# Recognizing a cupin surface with a nanobody

This site on a cupin type-2 domain-containing protein from Actinomycetes poses a problem of mixed chemistry. Its loops carry carboxylates, histidines and an asparagine beside prolines and a leucine, while its strands place an arginine among hydrophobic side chains. A binder must cover the nonpolar surface while compensating the polar groups for the water it displaces.

Target sequence: MTESVVRVTLLEQSLPDTAVGTVQVRRITLQPDVAGGPHHHNGPVFGSIESGSVFFQVDGGSPTILRAGDVFYEPADTLIDRFDATSEGVTFLGYFLVGPDQAPELTPGPPVVELLPHTEGP

Starting nanobody (VHH): EVQLLESGGGEVQPGGSLRLSCAASGFTVSTYSMSWYRQAPGKQREWVSTIYTSGRTLYAESVKGRFTISRDNAKNTLYLQMSSLRAEDTAVYYCAAMPPFDDGWFPDLYWGQGTLVTVKP

Computed backbone of the complex, before any changes:
């Protein structure tokens, strides 16, 4: 017999010392091969990949590739070594959690190769 | 137009102190994320410290407890107070400003020209 409701926990993350006042949700698209590059945020970020794929690496940990259906977590004040679209590009929802009266902020981290920060202009 | 001009670099003995300044124009320092980066000879540029628009500060582990980032909104100036300096702190120090988040996912940083700090052996 198949269950009429199926629940799968994709991510469970404790948020130490977090007084959340605002959650901002953005749909973000990186075109094929566009590198988000090293960075950090002023608050926790959760995300869900809608389409495409992205190279993902946190704080010197194991690199991985996130694909549609995957969820991810970026700790506040922590180097995100990579968030770089593959040749498929990537579209994802980002859920930015910040304290009262704050807005999400992003600071480029140290350069991976020669330059900090890395950007692609419109 | 956004401009950043660093000053205050120089030679100092180990254990000494320096205060770097970054005079900003074209924007109000409290409305951007402001950061210091440094580049030692033969090395890649590395992040040192950030002050968020809220005033909250963050430091690289290598400088935590020795460096203090601050800003003076009346003078539109960012500072880096450096103390307990070591030879490995020798680098060109750059002021950087991050535009508001609405410039896409990864907007270009605005950079100063840099100021050299030399800690004598």
């Amino acid at each position: 017999m198949t269950e009429s409701v199926v629940r799968v926990t994709l991510l469970e993350q404790s948020l130490p010392d977090t007084a959340v006042g605002t959650v901002q949700v953005r749909r973000i698209t990186l075109q094929p091969d566009v590198a988000g590059g090293p960075h950090h945020h002023n608050g926790p970020v959760f995300g869900s990949i809608e389409s495409g794929s992205v190279f993902f690496q946190v704080d010197g940990g194991s690199p991985t590739i996130l694909r549609a259906g995957d969820v991810f977590y970026e700790p506040a004040d922590t180097l995100i070594d990579r968030f770089d679209a593959t040749s498929e590009g990537v579209t994802f929802l980002g859920y930015f959690l910040v304290g009262p009266d704050q807005a999400p902020e992003l600071t480029p981290g140290p350069p991976v190769v020669e330059l900090l920060p890395h950007t692609e202009g419109p | 137009e956004v401009q950043l001009l660093e000053s205050g670099g120089g030679e100092v003995q180990p254990g000494g102190s320096l205060r770097l300044s970054c005079a900003a124009s074209g924007f109000t320092v409290s409305t951007y994320s402001m950061s210091w980066y440094r580049q030692a000879p033969g090395k890649q540029r590395e992040w040192v410290s950030t002050i968020y628009t809220s005033g909250r500060t963050l430091y690289a582990e290598s400088v935590k407890g020795r460096f203090t980032i601050s800003r003076d909104n009346a003078k539109n100036t960012l500072y880096l107070q450096m103390s307990s300096l070591r030879a490995e702190d020798t680098a060109v120090y750059y002021c950087a400003a991050m535009p508001p988040f609405d410039d896409g996912w990864f907007p270009d940083l605005y950079w100063g020209q840099g100021t050299l700090v030399t800690v004598k052996p």

Every structure and outcome described here is computed, and none has been measured. Residues are numbered sequentially along each chain, without an antibody numbering scheme.

In the starting model, the binder's CDR2 loop meets target Asn42, Asp77 and Glu105. Its CDR3 loop covers a more hydrophobic area that includes target Ile28, Phe96, Leu106 and Pro108. Each variant is built on and compared with the baseline, the best design up to that point.

## Tyr52→Glu

Tyr52→Glu, in CDR2, is predicted to destabilize the complex severely. The tyrosine lies against target Asn42 and Glu105 and hydrogen-bonds to Asp77, whereas the variant cannot be placed reliably. Removing the ring and putting a negative charge near acidic residues are both likely costs. Tyrosine stays.

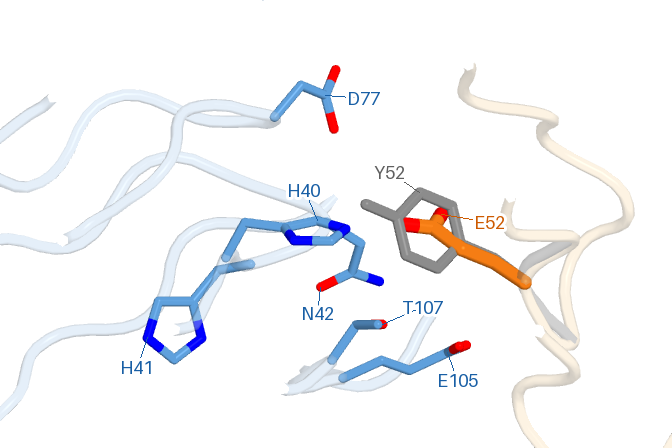
Tyr52→Glu overlaid on the baseline pose near target Asn42, Asp77 and Glu105, with the old side chain gray, the new one orange and target residues blue. The close-ups each come from a single predicted structure, whose polar contacts are dashed; the description keeps to bonds found in a majority of the models.

## Met98→Tyr

With Met98→Tyr in CDR3, predicted affinity is far lower. Methionine rests on target Pro108, but no dependable binding geometry emerges with tyrosine. A rigid ring may not fit where a flexible chain does, and the baseline is unchanged.

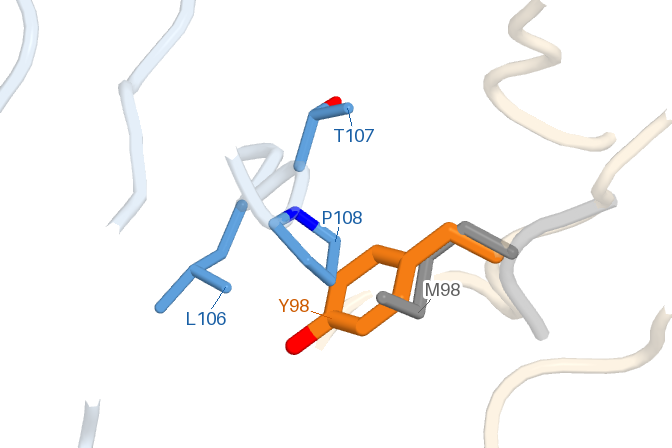
Met98→Tyr beside target Leu106, Thr107 and Pro108.

## Trp105→Tyr/Leu109→Ala

The CDR3 pair Trp105→Tyr/Leu109→Ala is predicted to stabilize the complex and becomes the baseline. The tryptophan contacts target Ile28 and Leu30, while the tyrosine has no lasting partner. The leucine sits against target Pro108, which alanine only grazes.

The binder also repositions, and its Ser33 gains a hydrogen bond to target Thr107. Smaller side chains may let the rest of the interface settle better, although neither mutation can be credited separately.

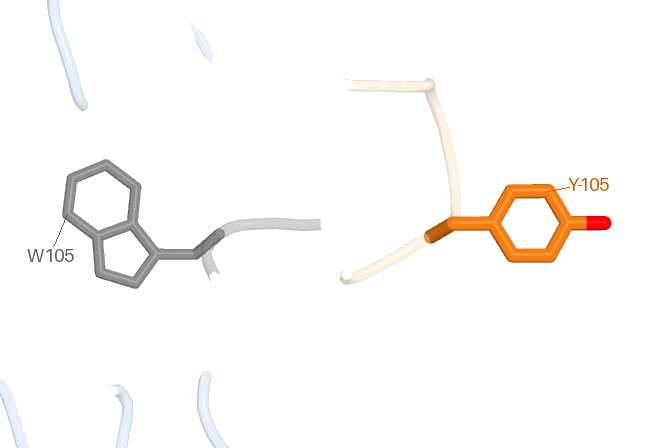
Trp105→Tyr with the previous binder overlaid on the new pose and no target residue near enough to draw.

## Phe101→Asp

Predicted affinity is lower for Phe101→Asp in CDR3. Phenylalanine nestles among target Arg26, Phe96, Pro104 and Leu106, whereas aspartate merely brushes Arg26, Ala103 and Pro104. As the binder shifts, its Ser33 loses the bond to target Thr107, and its Asp103 loses a salt bridge to target Arg26. Despite that arginine, this patch appears to need nonpolar bulk more than another negative charge. Phenylalanine is retained.

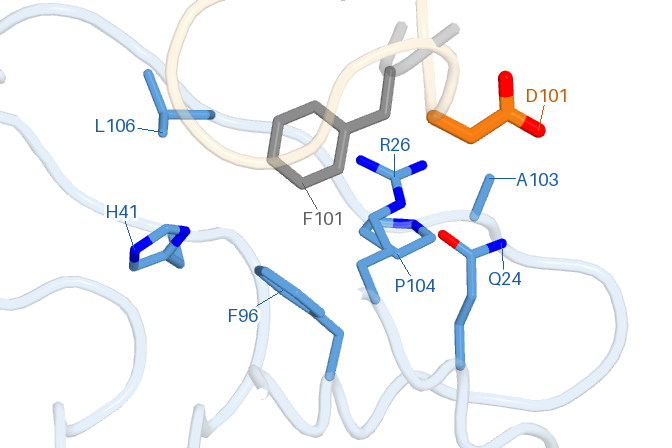
Phe101→Asp among target Arg26, Phe96, Pro104 and Leu106.

## Tyr32→Arg/Tyr52→Arg

Combining Tyr32→Arg in CDR1 with Tyr52→Arg is predicted to destabilize the complex greatly, and neither is kept. Binder Tyr32 has no persistent target contact, while Tyr52 engages target Asn42, Asp77 and Glu105. The variant's placement is too uncertain for contacts to show which mutation does the harm.

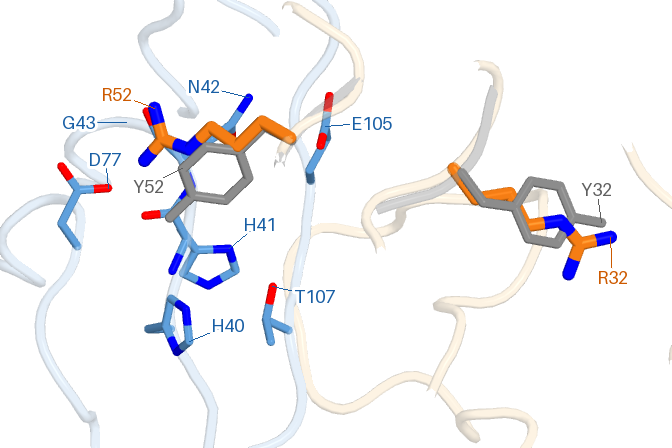
Tyr32→Arg/Tyr52→Arg overlaid on the baseline pose, with target Asn42, Asp77 and Glu105.

## Ser33→Ala/Tyr52→Arg

For Ser33→Ala/Tyr52→Arg, predicted affinity is much lower. Alanine removes the CDR1 hydroxyl at a position that hydrogen-bonds to target Thr107, and arginine replaces the ring lying against target Asn42 and Glu105. The model finds no convincing arrangement for the pair, and the baseline stands.

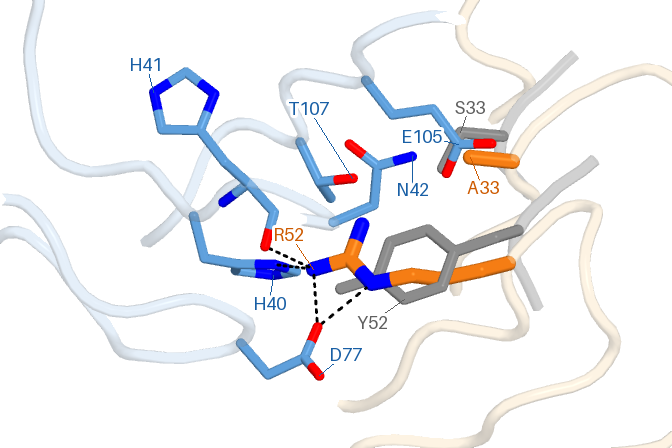
Ser33→Ala/Tyr52→Arg near target Asn42, Asp77, Glu105 and Thr107.

## Tyr52→Arg

Alone, Tyr52→Arg is predicted to destabilize the complex and is set aside. Arginine keeps the tyrosine's contact with target Asn42, forms salt bridges with Asp77 and Glu105, and hydrogen-bonds to His40, Thr107 and the His41 backbone. The binder moves, however, and its Trp47 leaves target His40. Binder Arg56 gains packing against target Asp77 but loses its bond to the Asn42 backbone.

The new polar contacts may not repay the cost of desolvating a charge and disturbing its neighbors. The larger losses in the preceding pairs suggest that Tyr32→Arg and Ser33→Ala each add harm, at least alongside this arginine.

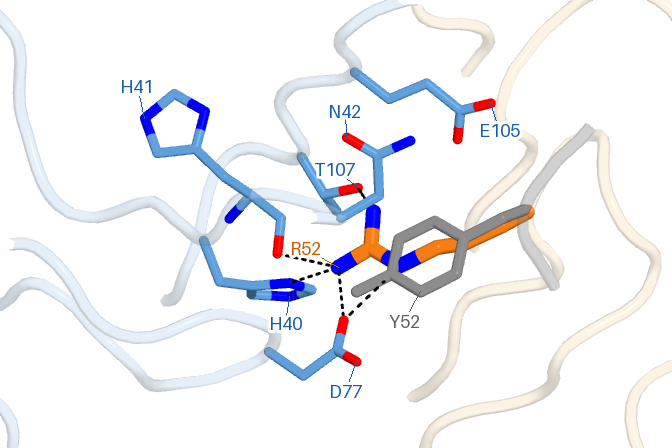
Tyr52→Arg among target His40, His41, Asn42, Asp77, Glu105 and Thr107.

## Phe101→Met

Phe101→Met leaves predicted affinity essentially unchanged. Methionine preserves packing with target Arg26, Phe96 and Pro104, trades Leu106 for Glu105, and hydrogen-bonds through its backbone to Arg26. A sizable nonpolar chain can apparently stand in for the ring. With no clear gain, the baseline keeps phenylalanine.

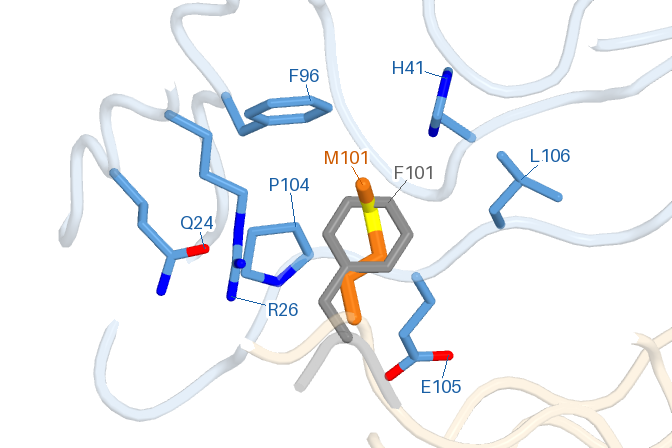
Phe101→Met beside target Arg26, Phe96, Pro104, Glu105 and Leu106.

## Thr50→Val/Asp103→Tyr

Thr50→Val/Asp103→Tyr, spanning CDR2 and CDR3, has lower predicted affinity and is not carried forward. Threonine only skims target His40 and Thr107, and valine presses against Thr107. Tyrosine gives up the aspartate's salt bridge to target Arg26 without finding a steady replacement. The pose also changes, and binder Ser33 loses its bond to target Thr107. The lost polar interactions plausibly outweigh the added packing, but the mutations' effects cannot be separated.

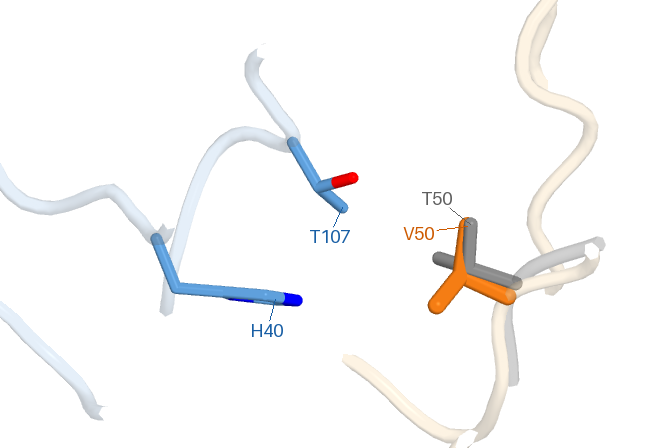
Thr50→Val next to target His40 and Thr107.

## Arg56→His

In CDR2, Arg56→His is predicted to destabilize the complex. Arginine forms a salt bridge with target Asp77 and a hydrogen bond to the Asn42 backbone. Histidine, in an altered pose, offers only a hydrogen bond to target Asp77. Being shorter and mostly neutral, it probably cannot serve both partners, so arginine stays.

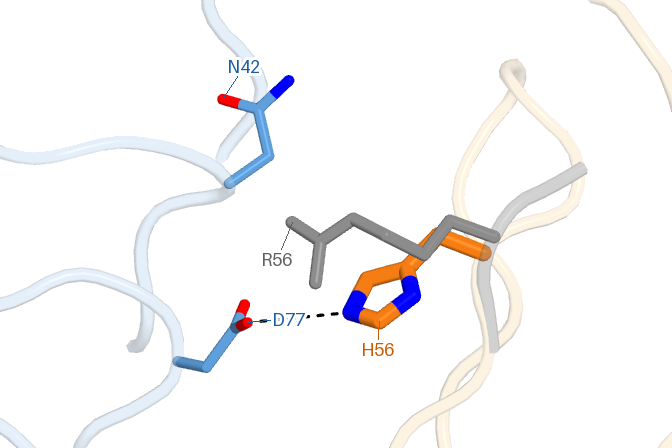
Arg56→His with target Asn42 and Asp77.

## Phe101→Trp

Predicted affinity is higher with Phe101→Trp, which joins the baseline. As the binder adjusts, tryptophan retains the contacts with target Arg26, Phe96, Pro104 and Leu106 and also reaches His41. Nonpolar coverage offers a consistent reading of this position: aspartate supplies too little, methionine roughly matches phenylalanine, and the broader indole supplies more.

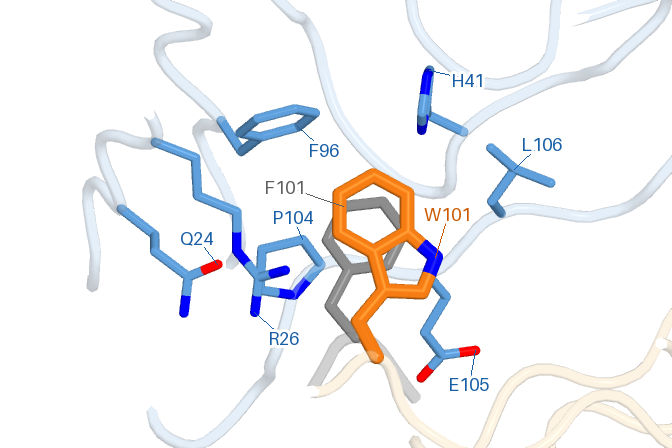
Phe101→Trp among target Arg26, His41, Phe96, Pro104 and Leu106.

## Arg56→His in the Trp101 background

On the updated baseline, Arg56→His again lowers predicted affinity. Histidine touches and hydrogen-bonds to target Asp77, but lacks arginine's salt bridge and its link to the target Asn42 backbone. Binder Tyr52 also loses its bond to target Asp77.

Elsewhere, binder Gln44 gains contact with target Val112, and binder Thr50 gains packing and a hydrogen bond with target Thr107. These additions seem not to compensate, and arginine remains.

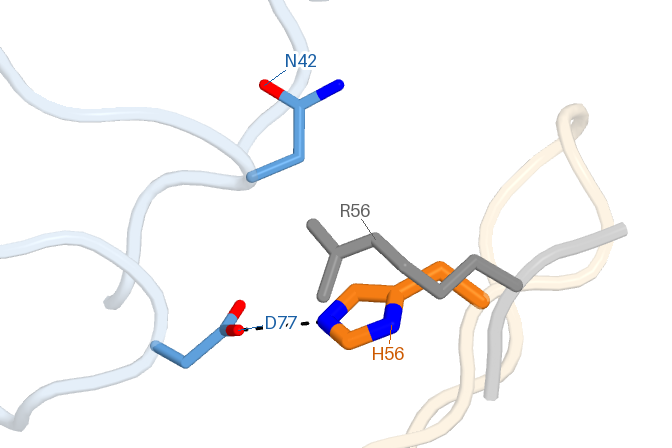
Arg56→His beside target Asn42 and Asp77.

## Ala109→Met

The CDR3 mutation Ala109→Met is predicted to destabilize the complex. Methionine lies against target Pro108, which alanine scarcely reaches, so local contact does not explain the loss. The binder does shift, and bulk here may hinder its seating, a reading compatible with the earlier pair that removed leucine. Alanine is kept.

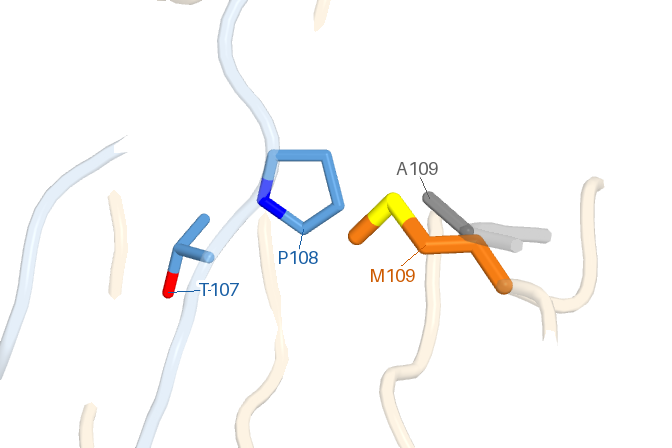
Ala109→Met near target Thr107 and Pro108.

## Arg56→Tyr

Arg56→Tyr gives sharply lower predicted affinity and is dropped. Arginine's links to target Asp77 and the Asn42 backbone give way to a model with no trustworthy orientation. As with histidine, a ring appears to be a poor substitute for a long, flexible cation.

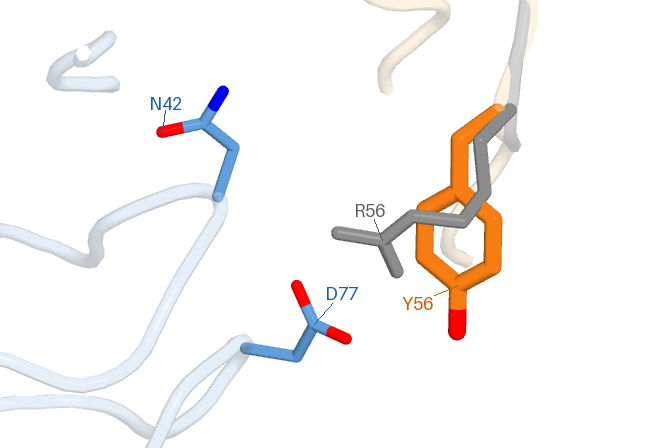
Arg56→Tyr overlaid on the baseline pose, with target Asn42 and Asp77.

## Tyr52→Trp

Tyr52→Trp is predicted to stabilize the complex and enters the baseline. Tryptophan preserves tyrosine's packing with target Asn42 and Glu105 and its hydrogen bond to Asp77, while extending to His40, His41, Leu106 and Thr107. The indole probably suits this site because it enlarges the ring surface and still donates a hydrogen bond.

In the adjusted pose, binder Ser33 bonds to target Glu105, and binder Thr50 and Ala109 settle against target Thr107 and Pro108, respectively. Binder Trp101 relinquishes target His41.

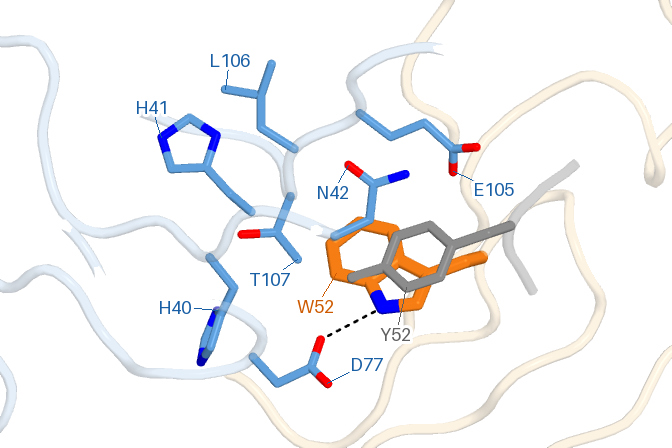
Tyr52→Trp among target His40, His41, Asn42, Asp77, Glu105, Leu106 and Thr107.

## Trp52→Arg/Phe106→Pro

With Trp52→Arg/Phe106→Pro, predicted affinity is far lower, and the baseline holds. The pair removes both the indole's broad contact and the CDR3 phenyl ring that meets target Leu106. Proline may also distort the binder's loop, but without a credible bound structure the causes remain unresolved.

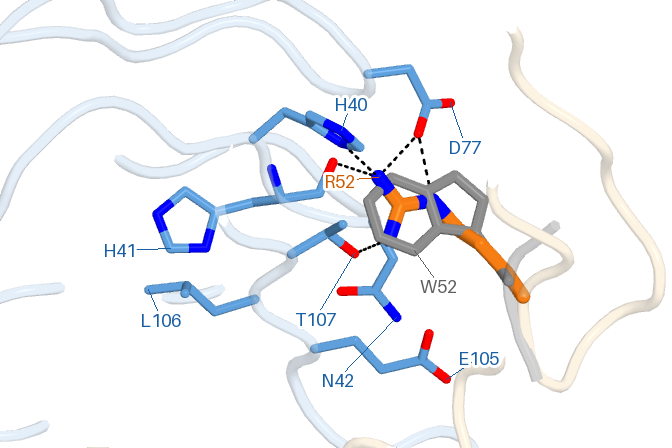
Trp52→Arg near target His40, Asn42, Asp77, Glu105 and Leu106.

## Trp52→Ser

Trp52→Ser is predicted to destabilize the complex strongly. Tryptophan spans the target loops bearing His40, Asp77 and Glu105, whereas the serine variant has no well-defined placement. Serine can donate a hydrogen bond but is presumably too small to bridge these loops. Tryptophan stays.

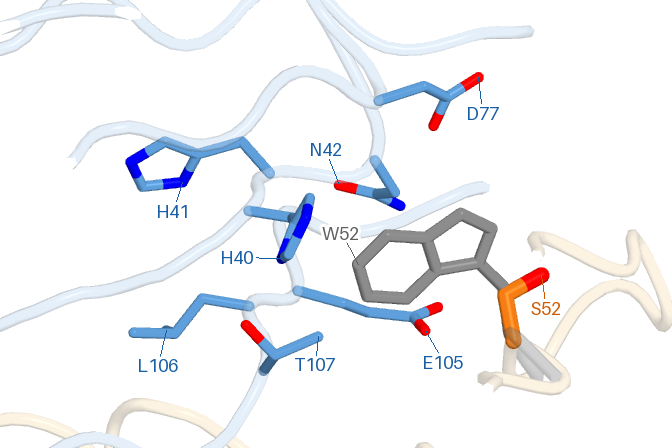
Trp52→Ser overlaid on the baseline pose, with target His40, Asn42, Asp77 and Glu105.

## The resulting design

The best design overall carries Tyr52→Trp/Phe101→Trp/Trp105→Tyr/Leu109→Ala. Its predicted affinity is far higher than that of the starting nanobody, and its interface is modelled with moderate confidence.

Final sequence: EVQLLESGGGEVQPGGSLRLSCAASGFTVSTYSMSWYRQAPGKQREWVSTIWTSGRTLYAESVKGRFTISRDNAKNTLYLQMSSLRAEDTAVYYCAAMPPWDDGYFPDAYWGQGTLVTVKP

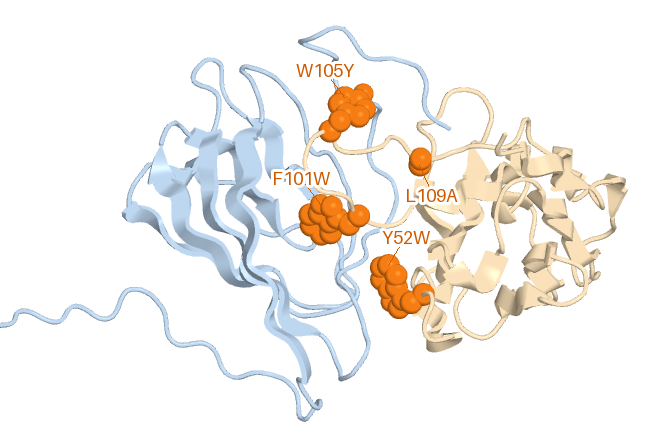
The whole final complex, with the target pale blue, the binder pale orange and side chains that differ from the start shown as orange spheres.

## What this target asks of a binder

The predictions favor large aromatic side chains at binder positions 52 and 101. Position 52 does best with tryptophan, which spreads across the target's loops and donates a hydrogen bond to target Asp77. Position 101 needs nonpolar bulk against target Arg26, Phe96 and Pro104, with tryptophan ahead of phenylalanine and methionine.

Around these rings, the favored design pairs binder Arg56 with target Asp77 and binder Asp103 with target Arg26, while binder Ser33 and Thr53 hydrogen-bond to target Glu105. Binder Met98 and Phe106 cover target Leu106, and a small residue at binder position 109 suits target Pro108. Several of these roles rest on modelled contacts without a mutation that isolates them.

The predictions argue against charged or small residues at binder position 52, aspartate at 101, histidine or tyrosine at 56, tyrosine at 98 and methionine at 109. They also caution against judging a side chain by its own contacts alone, since a local gain can accompany a poorer predicted fit for the binder as a whole.